The target is a Restriction system protein Mrr-like N-terminal domain-containing protein from Nitrobacteraceae.

Target sequence, possibly a single domain: MKFVADRPYAKPEAAAKRLLEYALAIEDSQNRIHVEKVNCPFLFQDKASPAEYGAGIKWLIAEGLIQMHESGGHFTLTEKAKQNVC

Starting nanobody, numbered sequentially along its chain: EVQLVESGGGVVQPGGSLRLSCAASGFGKYVPMMYWYRQAAGIERELIAAINIGGTIHYVDSVKGRFTISRDNSENTMYLQMNSLRAEDTGLYYCATEGQRKKEGPLFYWGQGTLVTVSS

The two are predicted to dock like this:
Amino acid sequence: MKFVADRPYAKPEAAAKRLLEYALAIEDSQNRIHVEKVNCPFLFQDKASPAEYGAGIKWLIAEGLIQMHESGGHFTLTEKAKQNVC
Amino acid sequence: EVQLVESGGGVVQPGGSLRLSCAASGFGKYVPMMYWYRQAAGIERELIAAINIGGTIHYVDSVKGRFTISRDNSENTMYLQMNSLRAEDTGLYYCATEGQRKKEGPLFYWGQGTLVTVSS
């Protein structure tokens, strides 16, 4: 298996876990997490695609781990996400 | 209705400059994140720059120092000033943003693109 051809975030759960890592690093700053704090490192540093980002966010919402603001500009971690971290 | 409309593309010689615009409408009061992507023939769309409503900016290395992203929040319009253009900058330039549509969750919205051709 050649690592250059791999897409480590192709599965929605893998993308979601990576995005949650970024979000948890920021959570203590007011319970509001601006999307650029997770999507920019994911897209620019991790070289993930917009489709992988979208699938990861949908997975986080569906699992009840985040609540996205209506505008799409920020979200909060739910009690489920906070409970599993502690 | 959500719409993103790009403009400002054209034909330019190497070393030249172009300024692209992206007007966003239908997003309510503001558009939190706006992005520029480009797509050369035979290649997947490439993220090149992003800007948030507060003015925080990100670029990929290939455009740093040559491209400048900015936005006018009063008009919900984003700009891309492209200087020192090279043949490899040729492609279709898309603006994009994230938004939520009803109960469908977050969606990535795309414009139709504006063509940039850098050729002698």

All structures and outcomes here are computed predictions about the interface, not measurements.

## Variant 1: Glu104Gln

What happens when Glu104Gln removes a negative charge from the binder's CDR3 loop?

Result: Predicted binding is about the same, so the starting design remains the running best. Glu104 only grazes target Lys58, and its charge seems to matter little, although the glutamine cannot be placed reliably.

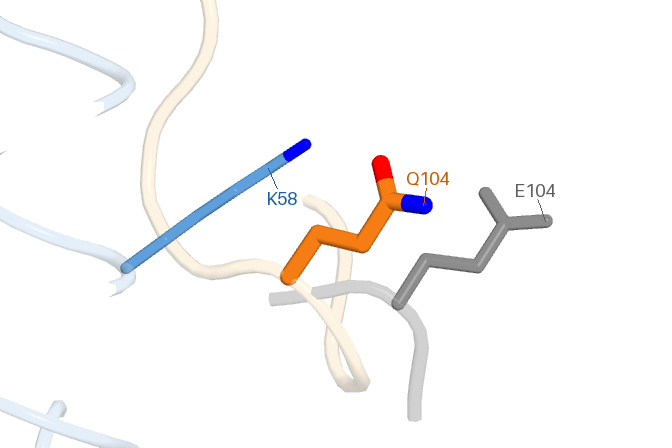
Glu104Gln near target Lys58, with the old side chain gray, the new one orange and target residues blue. These views use one predicted model apiece and draw its polar contacts as dashes; the description keeps to bonds found in a majority of the models.

## Variant 2: Phe108Leu

How does CDR3 take Phe108Leu, which trades a ring for a branched side chain?

Result: Predicted binding is weaker. Phe108 rests against target Pro50, a contact leucine may not reproduce, but its placement is uncertain.

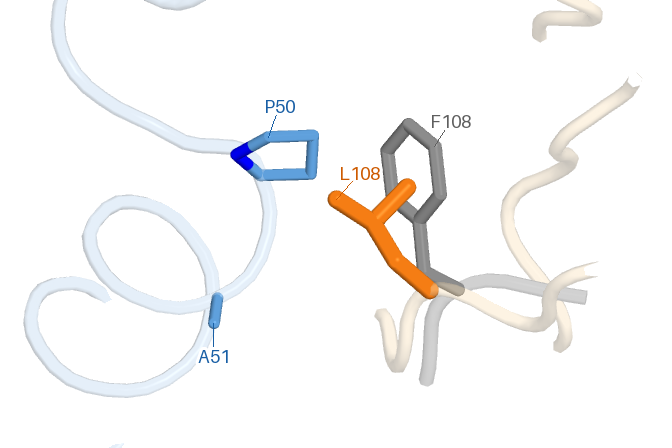
Phe108Leu beside target Pro50 and Ala51.

## Variant 3: Met33Tyr + Pro106Ile

What does Met33Tyr + Pro106Ile do across CDR1 and CDR3?

Result: The pair is expected to hurt. In the running best, Met33 lies against target Glu36, and Pro106 against target Ile57 and Ile61. The new contacts are unclear, and either change could be responsible.

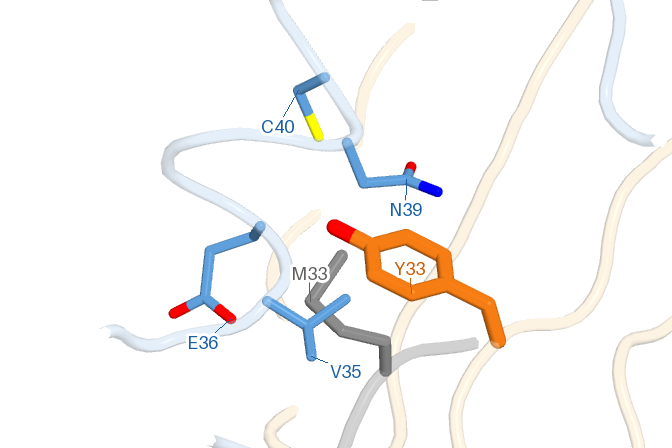
Met33Tyr with target Val35, Glu36, Asn39 and Cys40.

## Variant 4: Tyr35Leu + His58Phe + Glu98Asp

What if Tyr35Leu + His58Phe + Glu98Asp alters all three CDRs?

Result: The calculation disfavors it. Binder Tyr35 and Glu98 hydrogen-bond to target Asn39, while His58 meets target Cys40 and Phe44. Leucine lacks the hydroxyl and aspartate has less reach, so those bonds may suffer, though no dependable structure confirms this.

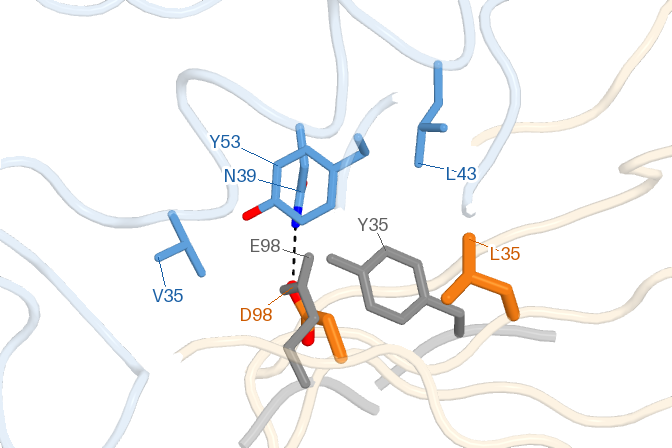
Glu98Asp and Tyr35Leu with target Val35, Asn39, Leu43 and Tyr53.

## Variant 5: Pro32Phe + Ala50Phe + Glu104Gln

How does Pro32Phe + Ala50Phe + Glu104Gln fare, with new rings in CDR1 and CDR2?

Result: It is predicted to destabilize the complex. Binder Pro32 sits against target Gly73, and Ala50 against target Phe44. Glu104Gln was neutral alone, so crowding by one or both rings is plausible, but the new arrangement is unresolved.

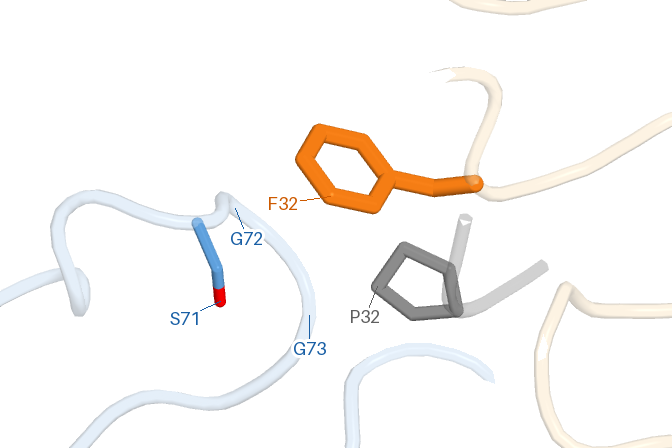
Pro32Phe beside target Ser71, Gly72 and Gly73.

## Variant 6: Phe108Tyr

What follows from Phe108Tyr, which keeps the CDR3 ring and adds a hydroxyl?

Result: Binding is predicted to weaken. The original ring contacts target Pro50, where a longer, more polar side chain may fit poorly. Tyrosine's position is too uncertain to say more.

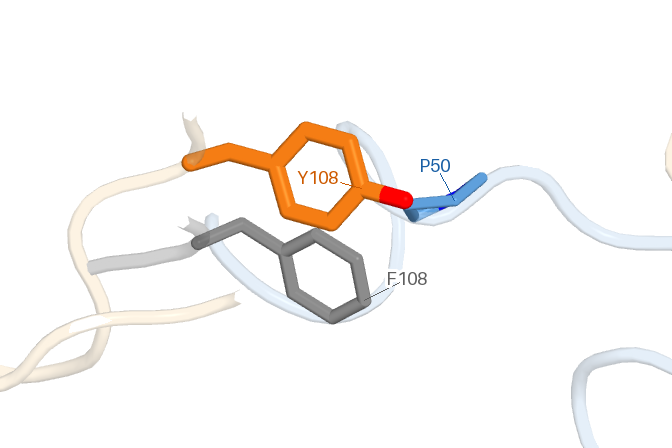
Phe108Tyr next to target Pro50.

## Variant 7: Tyr30Leu

What is the effect of Tyr30Leu, which removes a ring and hydroxyl from CDR1?

Result: Predicted binding is essentially unchanged, and the starting design is still the running best. Tyr30 touches and hydrogen-bonds to target Ser71. Leucine has no reliable placement, but its side chain cannot make that bond, which suggests the bond is dispensable.

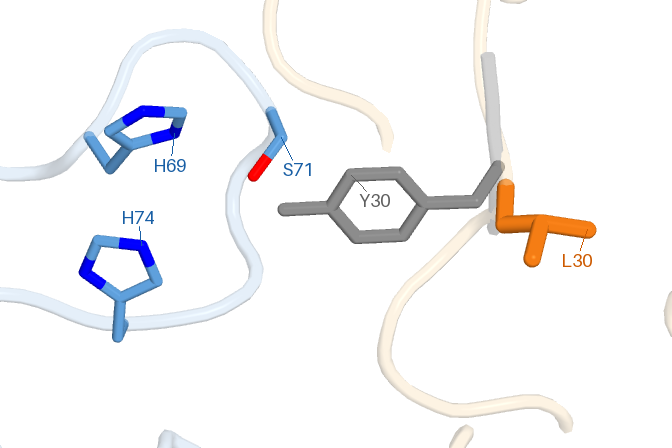
Tyr30Leu laid onto the earlier design's pose, with target His69, Ser71 and His74.

## Variant 8: Gln100Phe

What happens when Gln100Phe makes a polar CDR3 residue aromatic?

Result: Predicted binding is stronger, and this becomes the running best. Gln100 lay against target Glu70, whereas Phe100 reaches target Ile61, Met68 and Gly72. Binder Pro106 also gains contact with target Gly54. The ring probably covers this nonpolar patch better than an amide can.

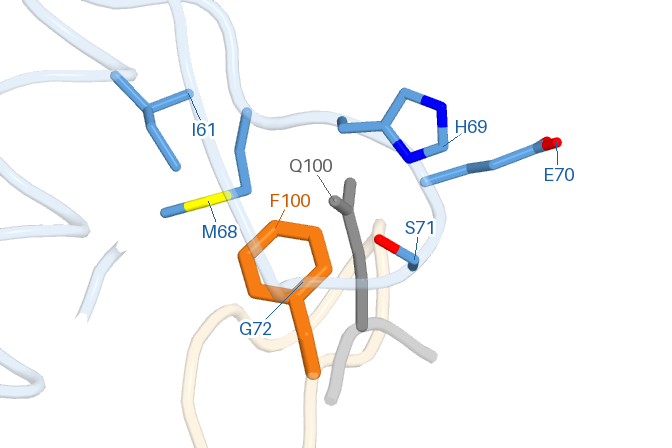
Gln100Phe among target Ile61, Met68, Glu70 and Gly72.

## Variant 9: Phe108Ala

With Phe100 in the binder, what does Phe108Ala do by trimming a CDR3 side chain to a methyl?

Result: It is expected to help and is carried forward. Alanine keeps the contact with target Pro50 and adds Ala51, while binder Phe100 trades target Ile61 for Glu70 and Ser71. A methyl may let the loop settle closer than leucine or tyrosine would, though those were tried before Gln100Phe.

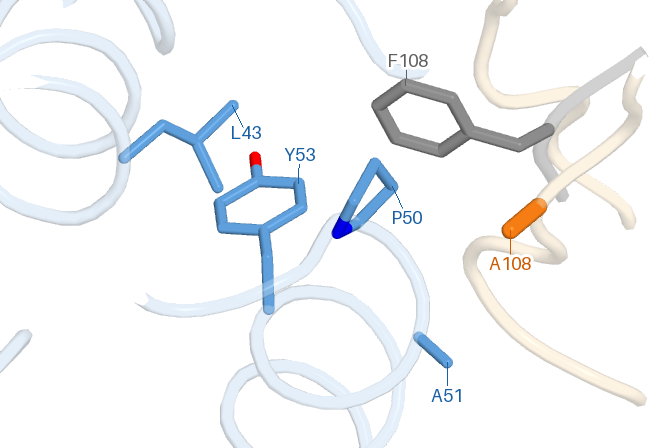
Phe108Ala with target Leu43, Pro50, Ala51 and Tyr53.

## Variant 10: Pro32Leu + Met33Tyr + Pro106Ile

How do CDR1 and CDR3 respond to Pro32Leu + Met33Tyr + Pro106Ile?

Result: Predicted binding is far weaker. Beforehand, Pro32 skims target Ser71 to Gly73, Met33 meets target Glu36, and Pro106 nestles against target Tyr53, Gly54 and Ile57. Losing the prolines may loosen both loops, and tyrosine may crowd its site, but the structure is uncertain and the causes cannot be separated.

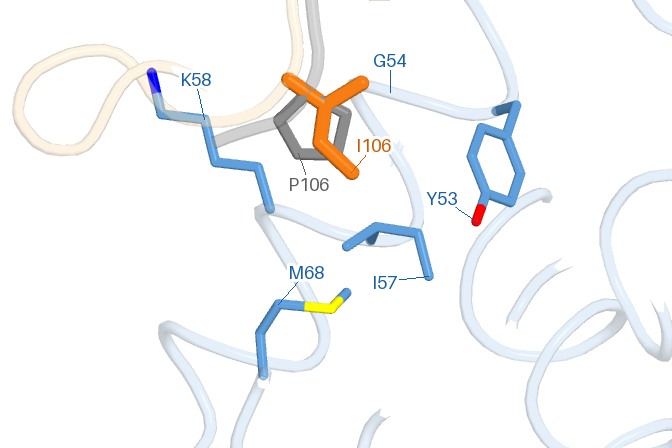
Pro106Ile with target Tyr53, Gly54, Ile57, Lys58 and Met68.

## Variant 11: Ile53Arg + His58Lys + Glu98Val

What comes of Ile53Arg + His58Lys + Glu98Val, which adds positive charge to CDR2 and removes an acid from CDR3?

Result: The calculation favors the set, making it the running best. Binder position 53 makes no lasting contact before or after, and binder Lys58 keeps histidine's contacts with target Cys40 and Phe44. Val98, like the glutamate, touches target Pro50 and Tyr53, and may suit their nonpolar surfaces better, though no change is isolated.

Elsewhere, target Ser71 gains binder Tyr30 and loses Phe100, and binder Pro106 exchanges target Tyr53 for target Lys58.

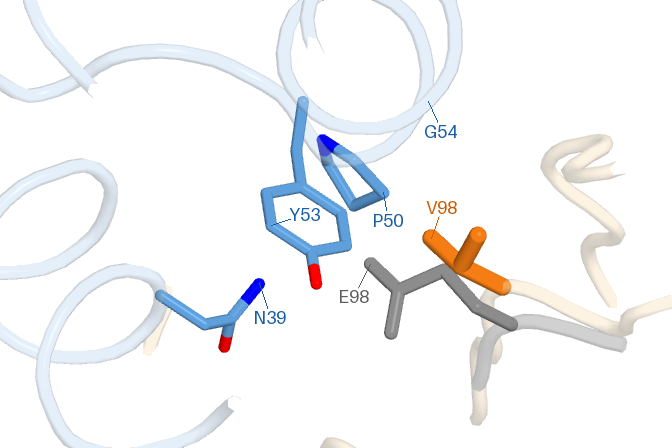
Glu98Val with target Asn39, Pro50, Tyr53 and Gly54.

## Variant 12: Tyr30Lys

What does a positive charge in CDR1, through Tyr30Lys, do?

Result: Predicted binding stays level, and the change is not kept. Tyr30 rests on target Ser71, which lysine only brushes. Neighboring binder Lys29 gains a salt bridge to target Glu70, perhaps offsetting the lost packing.

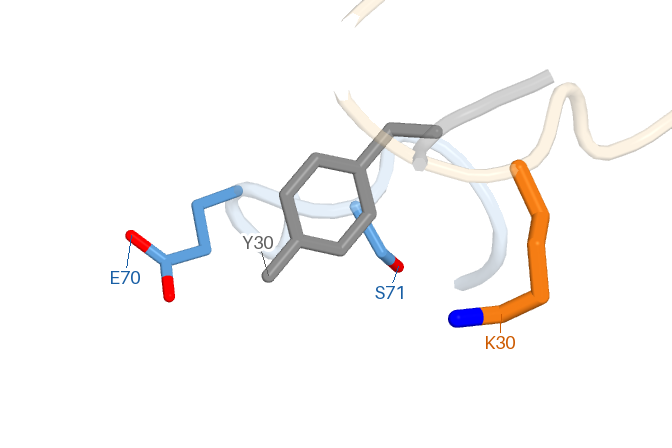
Tyr30Lys near target Glu70 and Ser71.

## Variant 13: Phe100Asn

What if Phe100Asn puts a small amide in CDR3?

Result: The change is predicted to destabilize the complex. Phe100 covers target Met68 and Gly72, while asparagine holds no consistent contact. Together with the earlier glutamine, this suggests the site prefers nonpolar bulk to an amide.

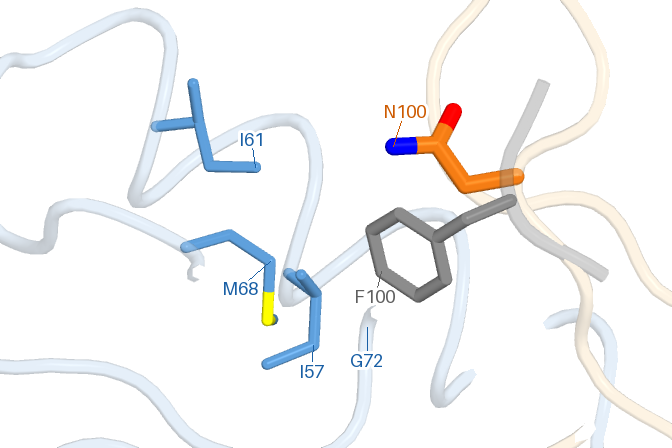
Phe100Asn with target Ile57, Ile61, Met68 and Gly72.

## Variant 14: Met33Phe

How does Met33Phe fare, replacing a flexible CDR1 side chain with a rigid ring?

Result: It is expected to hurt. Methionine contacts target Glu36, and phenylalanine spreads onto Val35, Asn39 and Cys40 as well. However, binder Tyr35 loses its packing against target Asn39, so the ring seems to gain contacts at a neighbor's expense.

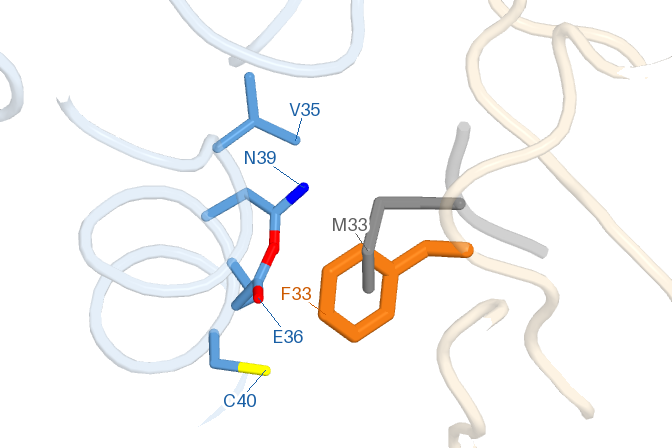
Met33Phe against target Val35, Glu36, Asn39 and Cys40.

## Variant 15: Tyr30Asn + Gly105Asp

What happens with Tyr30Asn + Gly105Asp, placing small polar side chains in CDR1 and CDR3?

Result: The pair is predicted to stabilize the complex and joins the running best. Asn30 only grazes target Ser71, where tyrosine packed, and binder position 105 has no persistent contact either way. The backbone of binder Glu104 gains a hydrogen bond to target Lys58. Replacing the adjacent glycine may steady the loop, but neither change is tested alone.

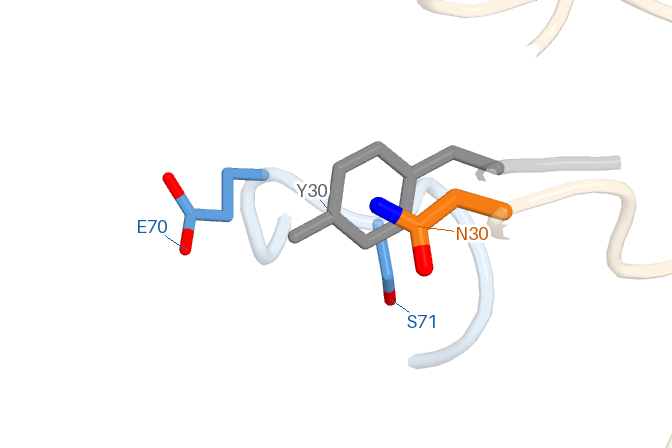
Tyr30Asn near target Glu70 and Ser71.

## Variant 16: Met33Tyr

What does Met33Tyr do in CDR1 on its own?

Result: The calculation strongly disfavors it. Like phenylalanine, tyrosine extends beyond target Glu36 to Val35, Asn39 and Cys40, and binder Tyr35 stops packing against Asn39. The bond from binder Glu104 to target Lys58 also disappears, suggesting that bulk here disturbs the wider interface.

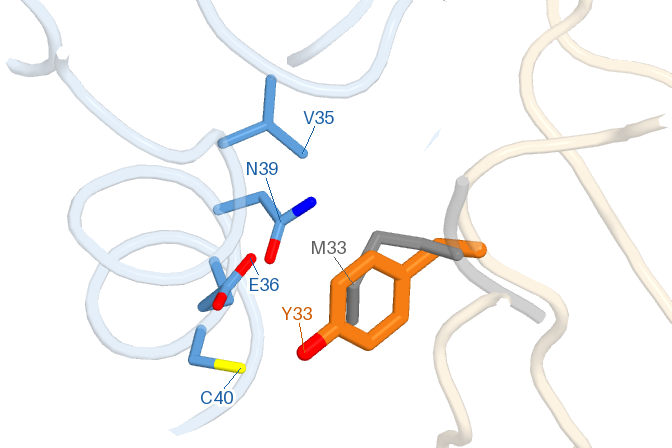
Met33Tyr against target Val35, Glu36, Asn39 and Cys40.

## Variant 17: Glu104Gly

What if Glu104Gly removes a CDR3 side chain altogether?

Result: Predicted binding is weaker, so the running best stands. Glu104 bonds to target Lys58 through its backbone, while glycine keeps no stable contact. Since glutamine was tolerated earlier, added flexibility is a likelier cause than lost charge.

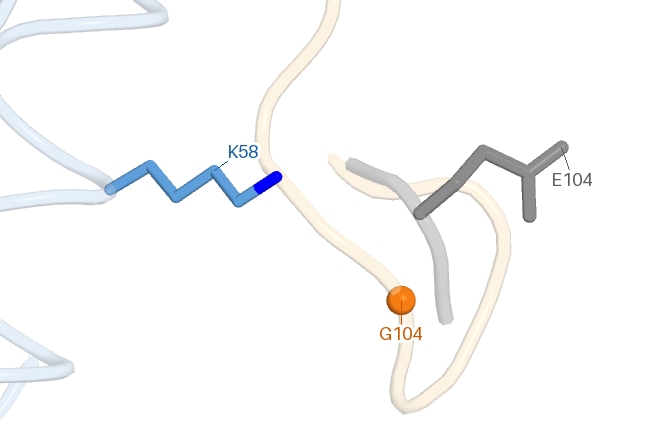
Glu104Gly near target Lys58.

## The overall best design

The best design carries Tyr30Asn + Ile53Arg + His58Lys + Glu98Val + Gln100Phe + Gly105Asp + Phe108Ala. Its predicted binding is far stronger than the starting design's, with moderate confidence in the modelled interface.

Final sequence: EVQLVESGGGVVQPGGSLRLSCAASGFGKNVPMMYWYRQAAGIERELIAAINRGGTIKYVDSVKGRFTISRDNSENTMYLQMNSLRAEDTGLYYCATVGFRKKEDPLAYWGQGTLVTVSS

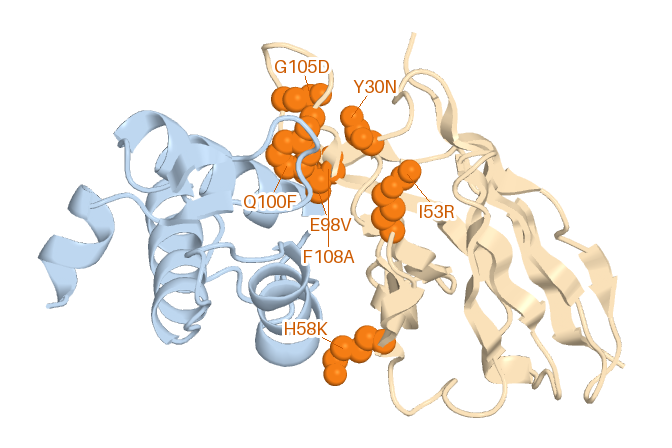
The final complex, with the target pale blue, the binder pale orange and changed side chains as orange spheres.

## What does this target want from a binder?

The predictions favor nonpolar CDR3 side chains sized to their sites: an aromatic ring at 100 against target Met68 and Gly72, and a small alanine at 108 against target Pro50 and Ala51. The favored design also has Val98 on target Pro50 and Tyr53, Pro106 along the target helix at Gly54 and Ile57, and a backbone bond from 104 to target Lys58. Positions 98 and 106 were only changed in combinations.

Elsewhere, it keeps flexible Met33 and hydrogen-bonding Asn52 at target Glu36, and Tyr35 bonded to target Asn39. Binder Leu47, Ala50, Lys58 and Val60 surround target Phe44, and framework Tyr37 and Trp110 meet target Pro50, though most of these were never varied. Binder position 30 is permissive.

The predictions argue against aromatic rings at binder position 33, amides at 100, glycine at 104, and leucine or tyrosine at 108. Extra contacts are not necessarily favored when they disrupt existing ones.